The target, a DUF1292 domain-containing protein from Pseudomonadota, posed a problem of mixed chemistry. Its strands presented nonpolar side chains, which are favorably buried, among carboxylates, which are costly to remove from water without a polar partner.

Target sequence: MNDNDKFDAFDFIINEEDEVMLLLYAREGEAKDAVIEIDAGNRSAVLYRNEEDGVVIDRIPDDAFDSLQDADSLMVCELSREEKEEDVEIVRAYEADIVL

Starting binder, 94 residues: LPPLKEPLFLYVKVNGVEYSEEAKDQEEAEKLIKYLISVYKNQKDIPKSQEVPVEIRLLNSNGKTLLSSEGVSKAREVPYLLKAVQEWLRRRGQ

This is the structural model for those sequences.
């Protein structure tokens, strides 16, 4: 595991309009009715991509956490990486409803 | 990795509408992507929930594909696909 390669697991991105997006490496199975449940006390979350797959987010950065408090949903993009190259494929994108 | 200082080729095709442009370097490529994000955020021709074919490719000066996305996406998801491309490019330069 590489601590400096946030692109490999999770990364929260905030654009100039304070819209927040989550990047993570692609997981098996399609997303359906995705929900992100946020634990405000711990600044952590679980992203339920579907009924069977929950992705634990140990820590939400402070700036992303602030933006998420005013948002109804979070856009999620899943990325895959070619094994031998820098090539990256964006596998899917979807909205997750935010539950605080 | 250092920012790419070589020409990049950006190809984006959404619902049959093609955009292709050469950027002289990474900074210009990021600006072109930002422009496209605005275009697809503001478009009203395609219903937001309609699934459309999307193809995105970013190539370097040697013709090597650095990033690709090919598939079907809802129209409202296209700006976020482009944002992911932009962030991948920005982070590899930082």
């Amino acid at each position: 595991m590489n601590d400096n390669d946030k692109f490999d697991a999770f990364d929260f991105i905030i654009n100039e309009e304070d819209e927040v997006m989550l990047l993570l490496y692609a997981r098996e199975g399609e997303a359906k009715d995705a929900v992100i449940e946020i634990d405000a006390g711990n600044r952590s979350a679980v992203l339920y991509r579907n009924e069977e797959d929950g992705v634990v987010i140990d820590r939400i950065p402070d700036d992303a956490f602030d933006s998420l408090q005013d948002a109804d949903s979070l856009m999620v993009c899943e990325l895959s990486r070619e094994e031998k190259e820098e090539d990256v494929e964006i596998v899917r994108a979807y909205e997750a409803d935010i539950v605080l | 990795l250092p920012p790419l200082k070589e020409p990049l080729f950006l190809y984006v095709k959404v619902n049959g509408v093609e955009y292709s442009e050469e950027a002289k370097d990474q900074e210009e490529a990021e600006k072109l992507i930002k422009y496209l994000i605005s275009v697809y955020k503001n478009q009203k021709d395609i219903p937001k929930s309609q699934e459309v074919p999307v193809e995105i490719r970013l190539l370097n000066s040697n013709g090597k594909t650095l990033l690709s996305s090919e598939g079907v996406s809802k129209a409202r998801e296209v700006p976020y696909l482009l944002k992911a491309v932009q962030e991948w490019l920005r982070r590899r330069g930082q």

Structures and outcomes were computed rather than measured, with each change in binding judged by how a prediction model scored the interface.

At the start, the binder's fourth strand formed backbone hydrogen bonds with target Val88 and Ile90. Its second helix lay across target Ile13, Met21, Met75, Cys77 and Ala93, while its lysines and arginines paired with surrounding acids. Each variant was made from, and compared with, the best design so far, called the working design.

## Variant 1: Arg91Leu

Arg91Leu, late in the binder's second helix, scored below the starting design. The arginine had formed a salt bridge with target Asp11, which leucine could not supply. The variant had no reliable predicted placement, so the lost charge pair was a likely cause rather than a demonstrated one.

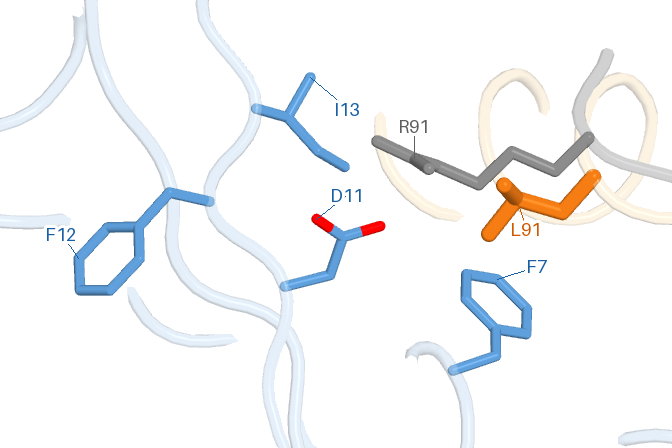
Arg91Leu laid onto the earlier pose, with the old side chain gray, the new one orange, and target Phe7, Asp11, Phe12 and Ile13 blue. Only one of the repeated predictions is pictured each time, with dashes for its possible hydrogen bonds; the text follows the consensus of the predictions, so the two can differ.

## Variant 2: Glu77Arg

The charge reversal Glu77Arg, early in the same helix, also scored below the working design. Glutamate had only grazed target Ala93 and Tyr94, and with arginine the docking became uncertain. That faint contact did not explain the loss, but added positive charge was evidently no automatic benefit against an acidic target.

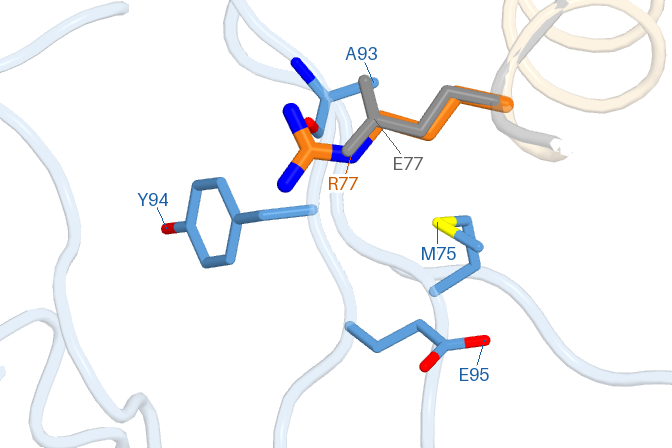
Glu77Arg laid onto the earlier pose, beside target Met75, Ala93, Tyr94 and Glu95.

## Variant 3: Glu77Val

With Glu77Val, the binder scored below the working design. A small nonpolar side chain might have suited the neighborhood of target Ala93 and Tyr94, yet no dependable complex emerged to show what valine did there.

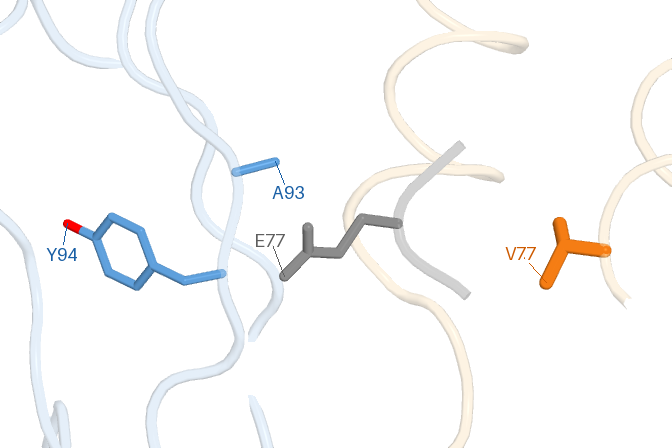
Glu77Val laid onto the earlier pose, near target Ala93 and Tyr94.

## Variant 4: Arg91Ala

Arg91Ala scored below the working design. Truncation removed the group that paired with target Asp11 and left the binder's placement in doubt. Since both small and larger nonpolar replacements lost ground, the missing charge seemed a better explanation than crowding.

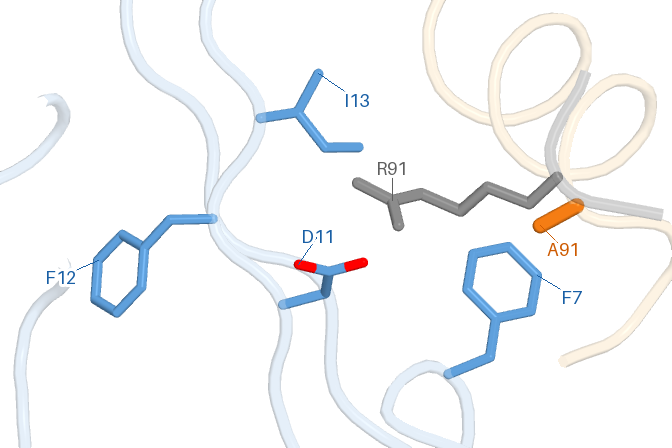
Arg91Ala laid onto the earlier pose, with target Phe7, Asp11, Phe12 and Ile13.

## Variant 5: Lys41Phe

Lys41Phe, in the binder's first helix, scored about level with the working design and was not kept. Lysine had formed salt bridges with target Glu17 and Glu19, whereas phenylalanine found no lasting contact, and the binder shifted. Those bridges apparently contributed little overall, as is common for ion pairs competing with water.

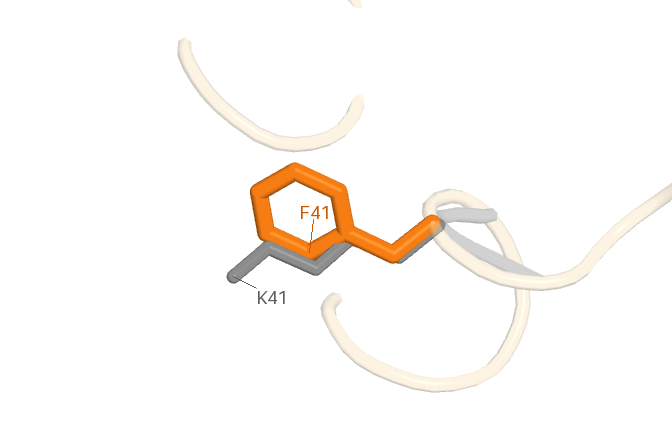
Lys41Phe with the old binder laid onto the new pose and no target residue near enough to draw.

## Variant 6: Ser69Leu and Arg91Phe

Together, Ser69Leu in the fourth strand and Arg91Phe in the second helix scored below the working design. Serine had rested against target Ile90 and hydrogen-bonded to its backbone. The substitutions removed both that hydroxyl and the partner of target Asp11, and the complex was not predicted with confidence. Either could have been responsible.

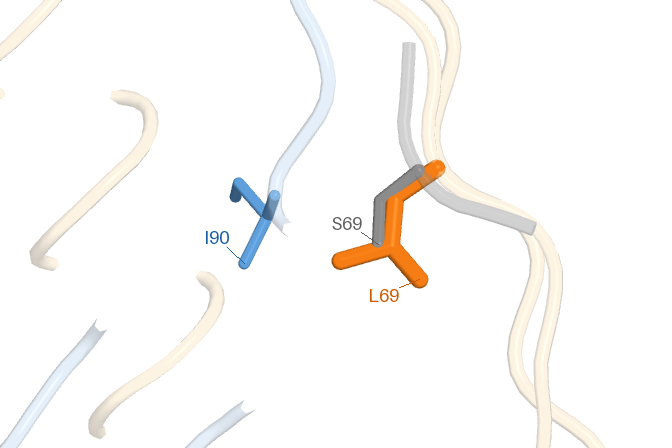
Ser69Leu beside target Ile90.

## Variant 7: Ser69Met and Glu87Asp

The variant combining Ser69Met with Glu87Asp scored below the working design. Methionine lacked serine's hydroxyl for the backbone of target Ile90, while aspartate shortened a second-helix side chain that had lain against target Ile13. Net charge was unchanged, suggesting a problem of fit or hydrogen bonding, but the pose was uncertain and neither substitution was tested alone.

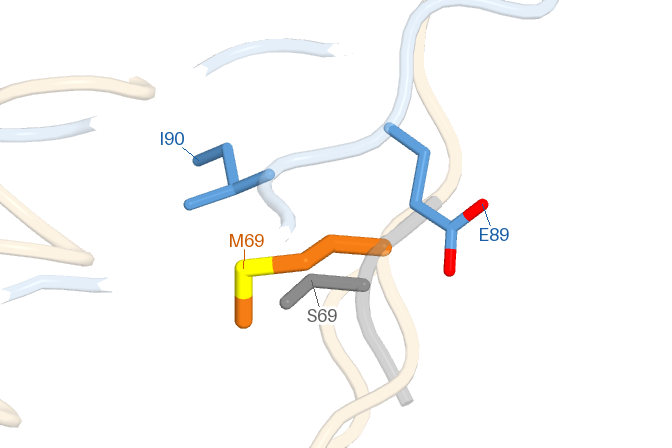
Ser69Met beside target Glu89 and Ile90.

## Variant 8: Leu81Asn

Leu81Asn, in the second helix, scored below the working design. Leucine had sat against target Ala93, and with asparagine no trustworthy arrangement was found. A shorter, polar side chain was probably a poor partner for alanine's methyl group, and asparagine is also less favorable in helices.

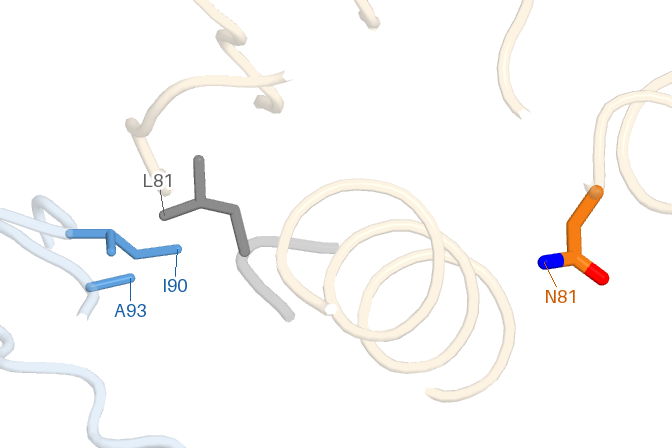
Leu81Asn laid onto the earlier pose, near target Ile90 and Ala93.

## Variant 9: Glu77Phe

Introducing a ring through Glu77Phe gave a score below the working design's. Glutamate's marginal contact with target Ala93 and Tyr94 gave way to an unresolved binding mode. Basic, aliphatic and aromatic replacements had now all fared worse, for reasons the contacts did not reveal.

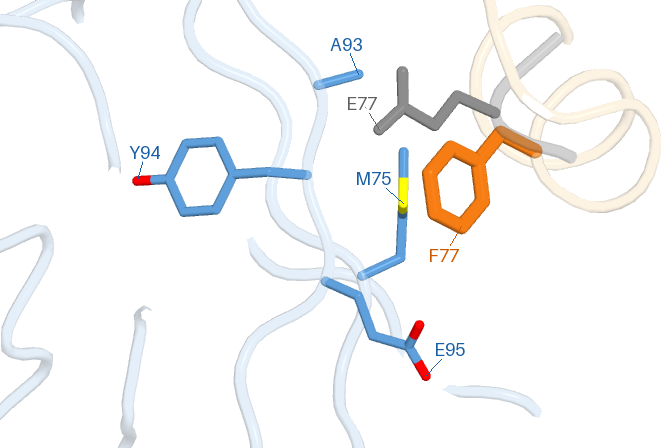
Glu77Phe with target Met75, Ala93, Tyr94 and Glu95.

## Variant 10: Leu67Ala

Leu67Ala, in the fourth strand, scored far above the starting design and replaced it as the working design. Leucine had pressed against target Val88 and Ile90, whereas alanine merely brushed Val88. Predicted binding thus improved as direct contact at this position shrank. One possible reading was that the smaller side chain let the paired strands and the neighboring helix settle more comfortably.

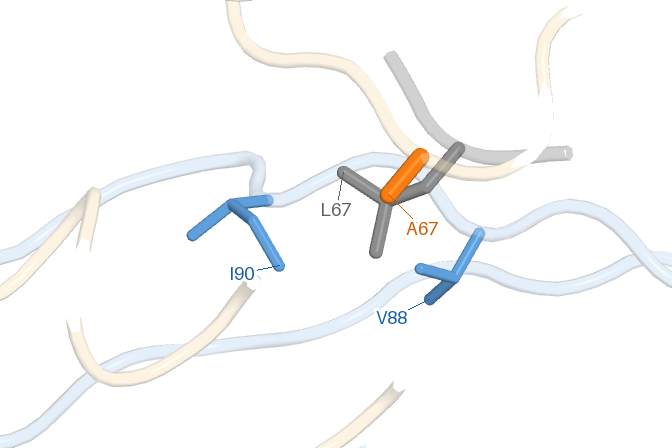
Leu67Ala beside target Val88 and Ile90.

## Variant 11: Trp88Leu

Trp88Leu, in the second helix, scored above the new working design and was carried forward. Tryptophan had lain against target Arg81 and Val88, while leucine met target Ile90 in a shifted pose. Binder Tyr80 gained contact with target Ala93 and Tyr94, and binder Lys64 with target Glu86.

The shift cost the salt bridges from binder Lys34 and Lys41 to target Glu16 and Glu19, respectively, and the backbone hydrogen bond from binder Leu66 to target Val88. A compact aliphatic residue may have seated the helix well enough to outweigh these polar losses.

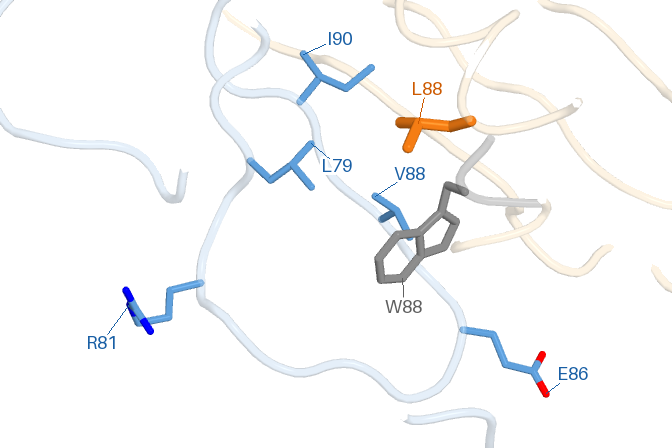
Trp88Leu among target Leu79, Arg81, Glu86, Val88 and Ile90.

## Variant 12: Leu1Pro and Gly93Leu

Leu1Pro and Gly93Leu, in the binder's terminal loops, together scored above the working design, and both were retained. Position 1 had no persistent target contact before or after. Glycine had none either, but the new Leu93 lay against target Lys6 and Leu23, both of which offer hydrocarbon surface. This packing was the more plausible source of the gain, although no variant isolated it. Elsewhere, binder Glu77 came near the like charge of target Glu30.

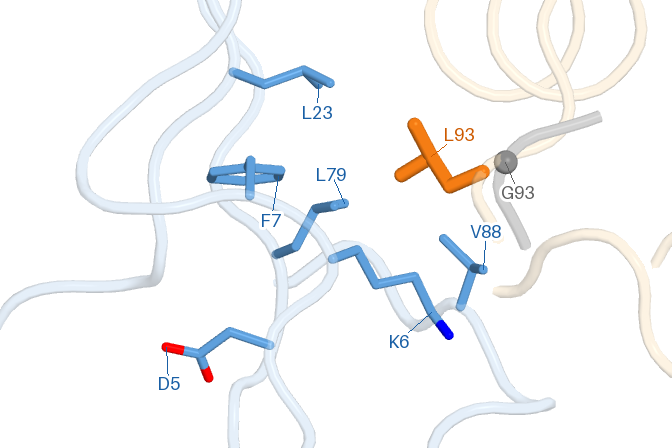
Gly93Leu with target Asp5, Lys6, Phe7, Leu23, Leu79 and Val88.

## Variant 13: Leu81Trp

Leu81Trp scored far below the working design. Leucine had contacted target Arg92 and Ala93, and tryptophan extended this to Ile90 and Val91. However, the hydrogen bonds from binder Ser69 to the target Ile90 backbone and from binder Glu87 to target Asn15 disappeared, and binder Glu30 approached target Glu16, another acid. New salt bridges from binder Lys34 and Lys64 did not compensate. Taken with Leu81Asn, this suggested a position suited to a nonpolar side chain of moderate size.

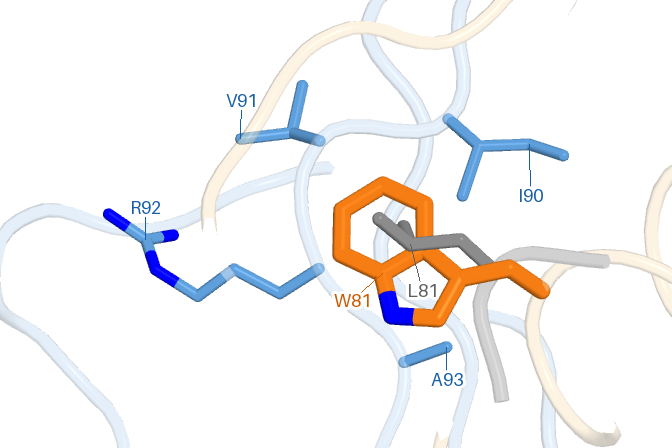
Leu81Trp against target Ile90, Val91, Arg92 and Ala93.

## Variant 14: Gln94Tyr

At the binder's C terminus, Gln94Tyr scored below the working design. Both residues hydrogen-bonded to target Lys6 through their backbone, so the local contact did not explain the decline. Among changes farther away, binder Glu87 exchanged its hydrogen bond to target Asn15 for packing against Ile13, and binder Glu30 again neared target Glu16. Either might have contributed.

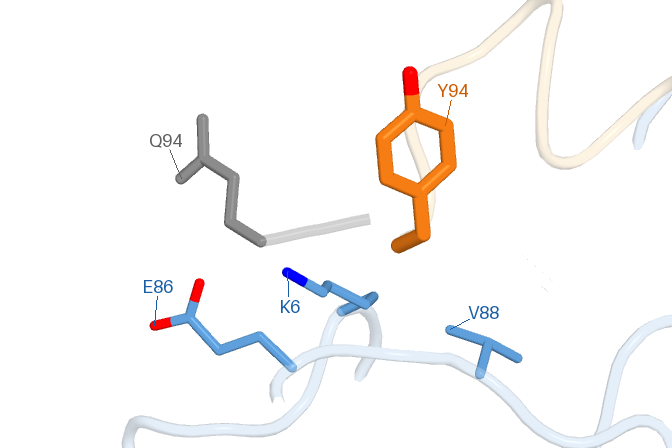
Gln94Tyr with the old binder laid onto the new pose, near target Lys6, Glu86 and Val88.

## Variant 15: Lys64Arg

The conservative substitution Lys64Arg, in the loop before the fourth strand, scored roughly even with the working design and was not adopted. Lysine had leaned on target Glu86, which arginine only skimmed. With positive charge preserved, the closeness of this contact seemed to matter little.

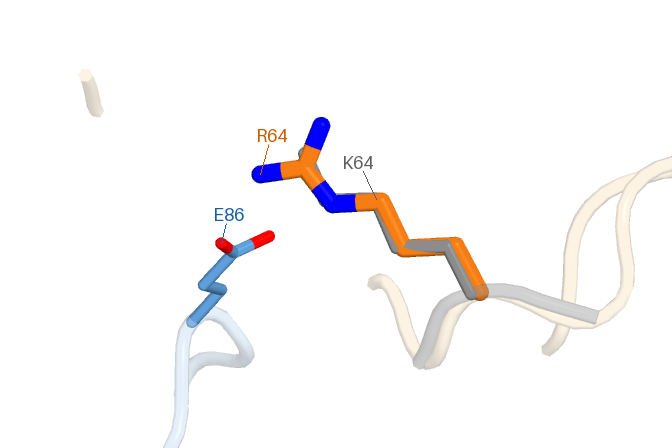
Lys64Arg beside target Glu86.

## Variant 16: Glu77Ile and Arg91Met

Pairing Glu77Ile with Arg91Met brought the score far below the working design's. Isoleucine removed the like-charge approach to target Glu30 and nestled against target Met75 and Ala93. Arginine had bridged to target Asp11 and covered Ile13, whereas methionine scarcely reached Asp11 and Leu23.

The binder shifted and regained first-helix salt bridges, but its Ser69 lost the hydrogen bond to target Ile90, and its Tyr80 left target Ala93 and Tyr94. Both substituted positions had been sensitive on their own, so the loss could not be assigned to one.

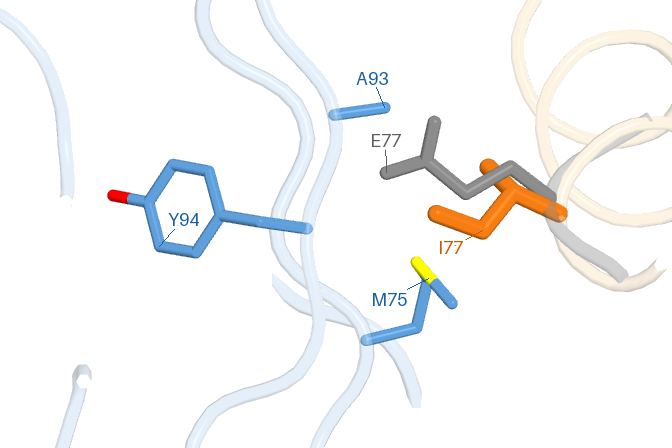
Glu77Ile with the old binder laid onto the new pose, beside target Met75, Ala93 and Tyr94.

## Variant 17: Glu77Trp

Glu77Trp scored far below the working design. In place of a carboxylate near target Glu30, tryptophan spread over target Met75, Ala93, Tyr94 and Glu95, and binder Lys41 and Arg76 gained salt bridges. Yet the binder moved, losing the same Ser69 and Tyr80 contacts as in the preceding variant. Because every replacement tried had scored lower, glutamate may have helped maintain the binder's shape or seating, although its own target contacts did not show how.

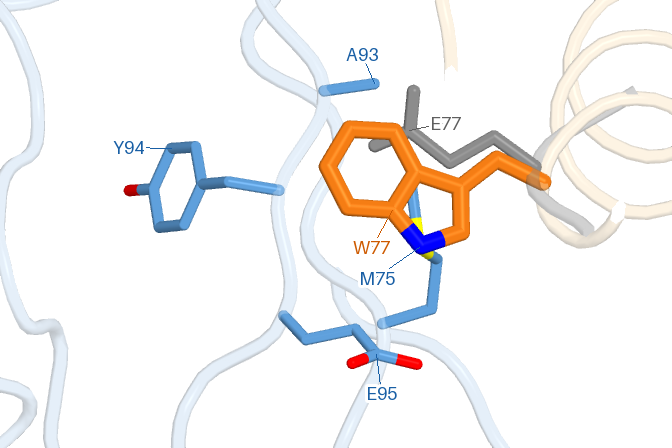
Glu77Trp with the old binder laid onto the new pose, beside target Met75, Ala93, Tyr94 and Glu95.

## The resulting design

The best design was variant 12, which carried Leu1Pro, Leu67Ala, Trp88Leu and Gly93Leu. It scored far above the start, and its interface was predicted with confidence.

Final sequence: PPPLKEPLFLYVKVNGVEYSEEAKDQEEAEKLIKYLISVYKNQKDIPKSQEVPVEIRLLNSNGKTLASSEGVSKAREVPYLLKAVQELLRRRLQ

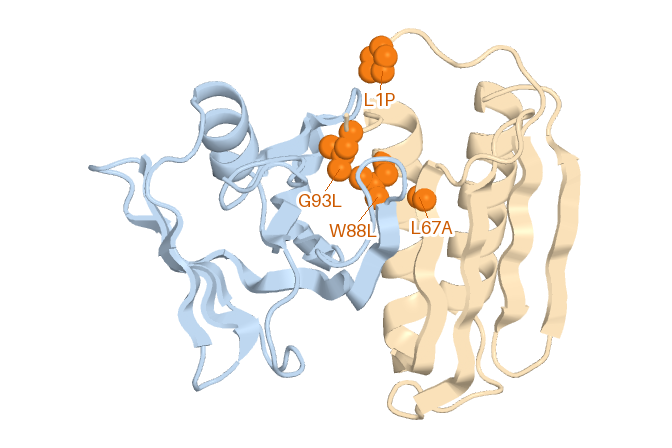
The final complex, with the target pale blue, the binder pale orange and the substituted side chains as orange spheres.

The predictions favored a binder that paired a strand with the target and laid a helix across its nonpolar face. On the strand, binder Ser68 supplied backbone hydrogen bonds to target Val88 and Ile90, Ser69 offered a small hydroxyl side chain, and position 67 did far better as alanine than as leucine. On the helix, medium-sized leucines were preferred at 81 and 88, alongside Tyr80 over target Met75 and Ala93 to Glu95, and Ala84 against target Cys77. Leucine at binder position 93 probably added useful packing.

Among the polar positions, the predictions favored keeping binder Arg91 opposite target Asp11, and binder Glu77 despite its unpromising contacts. Binder Lys83, Glu87 and Arg90 met target Glu19, Asn15 and Glu17, respectively, although none was tested alone, while the first helix's salt bridges appeared dispensable. The changes to avoid were removing the charge at 91, replacing the glutamate at 77, putting a small polar residue at 81, and placing tryptophan at 77, 81 or 88, where extra bulk gave weaker predicted binding.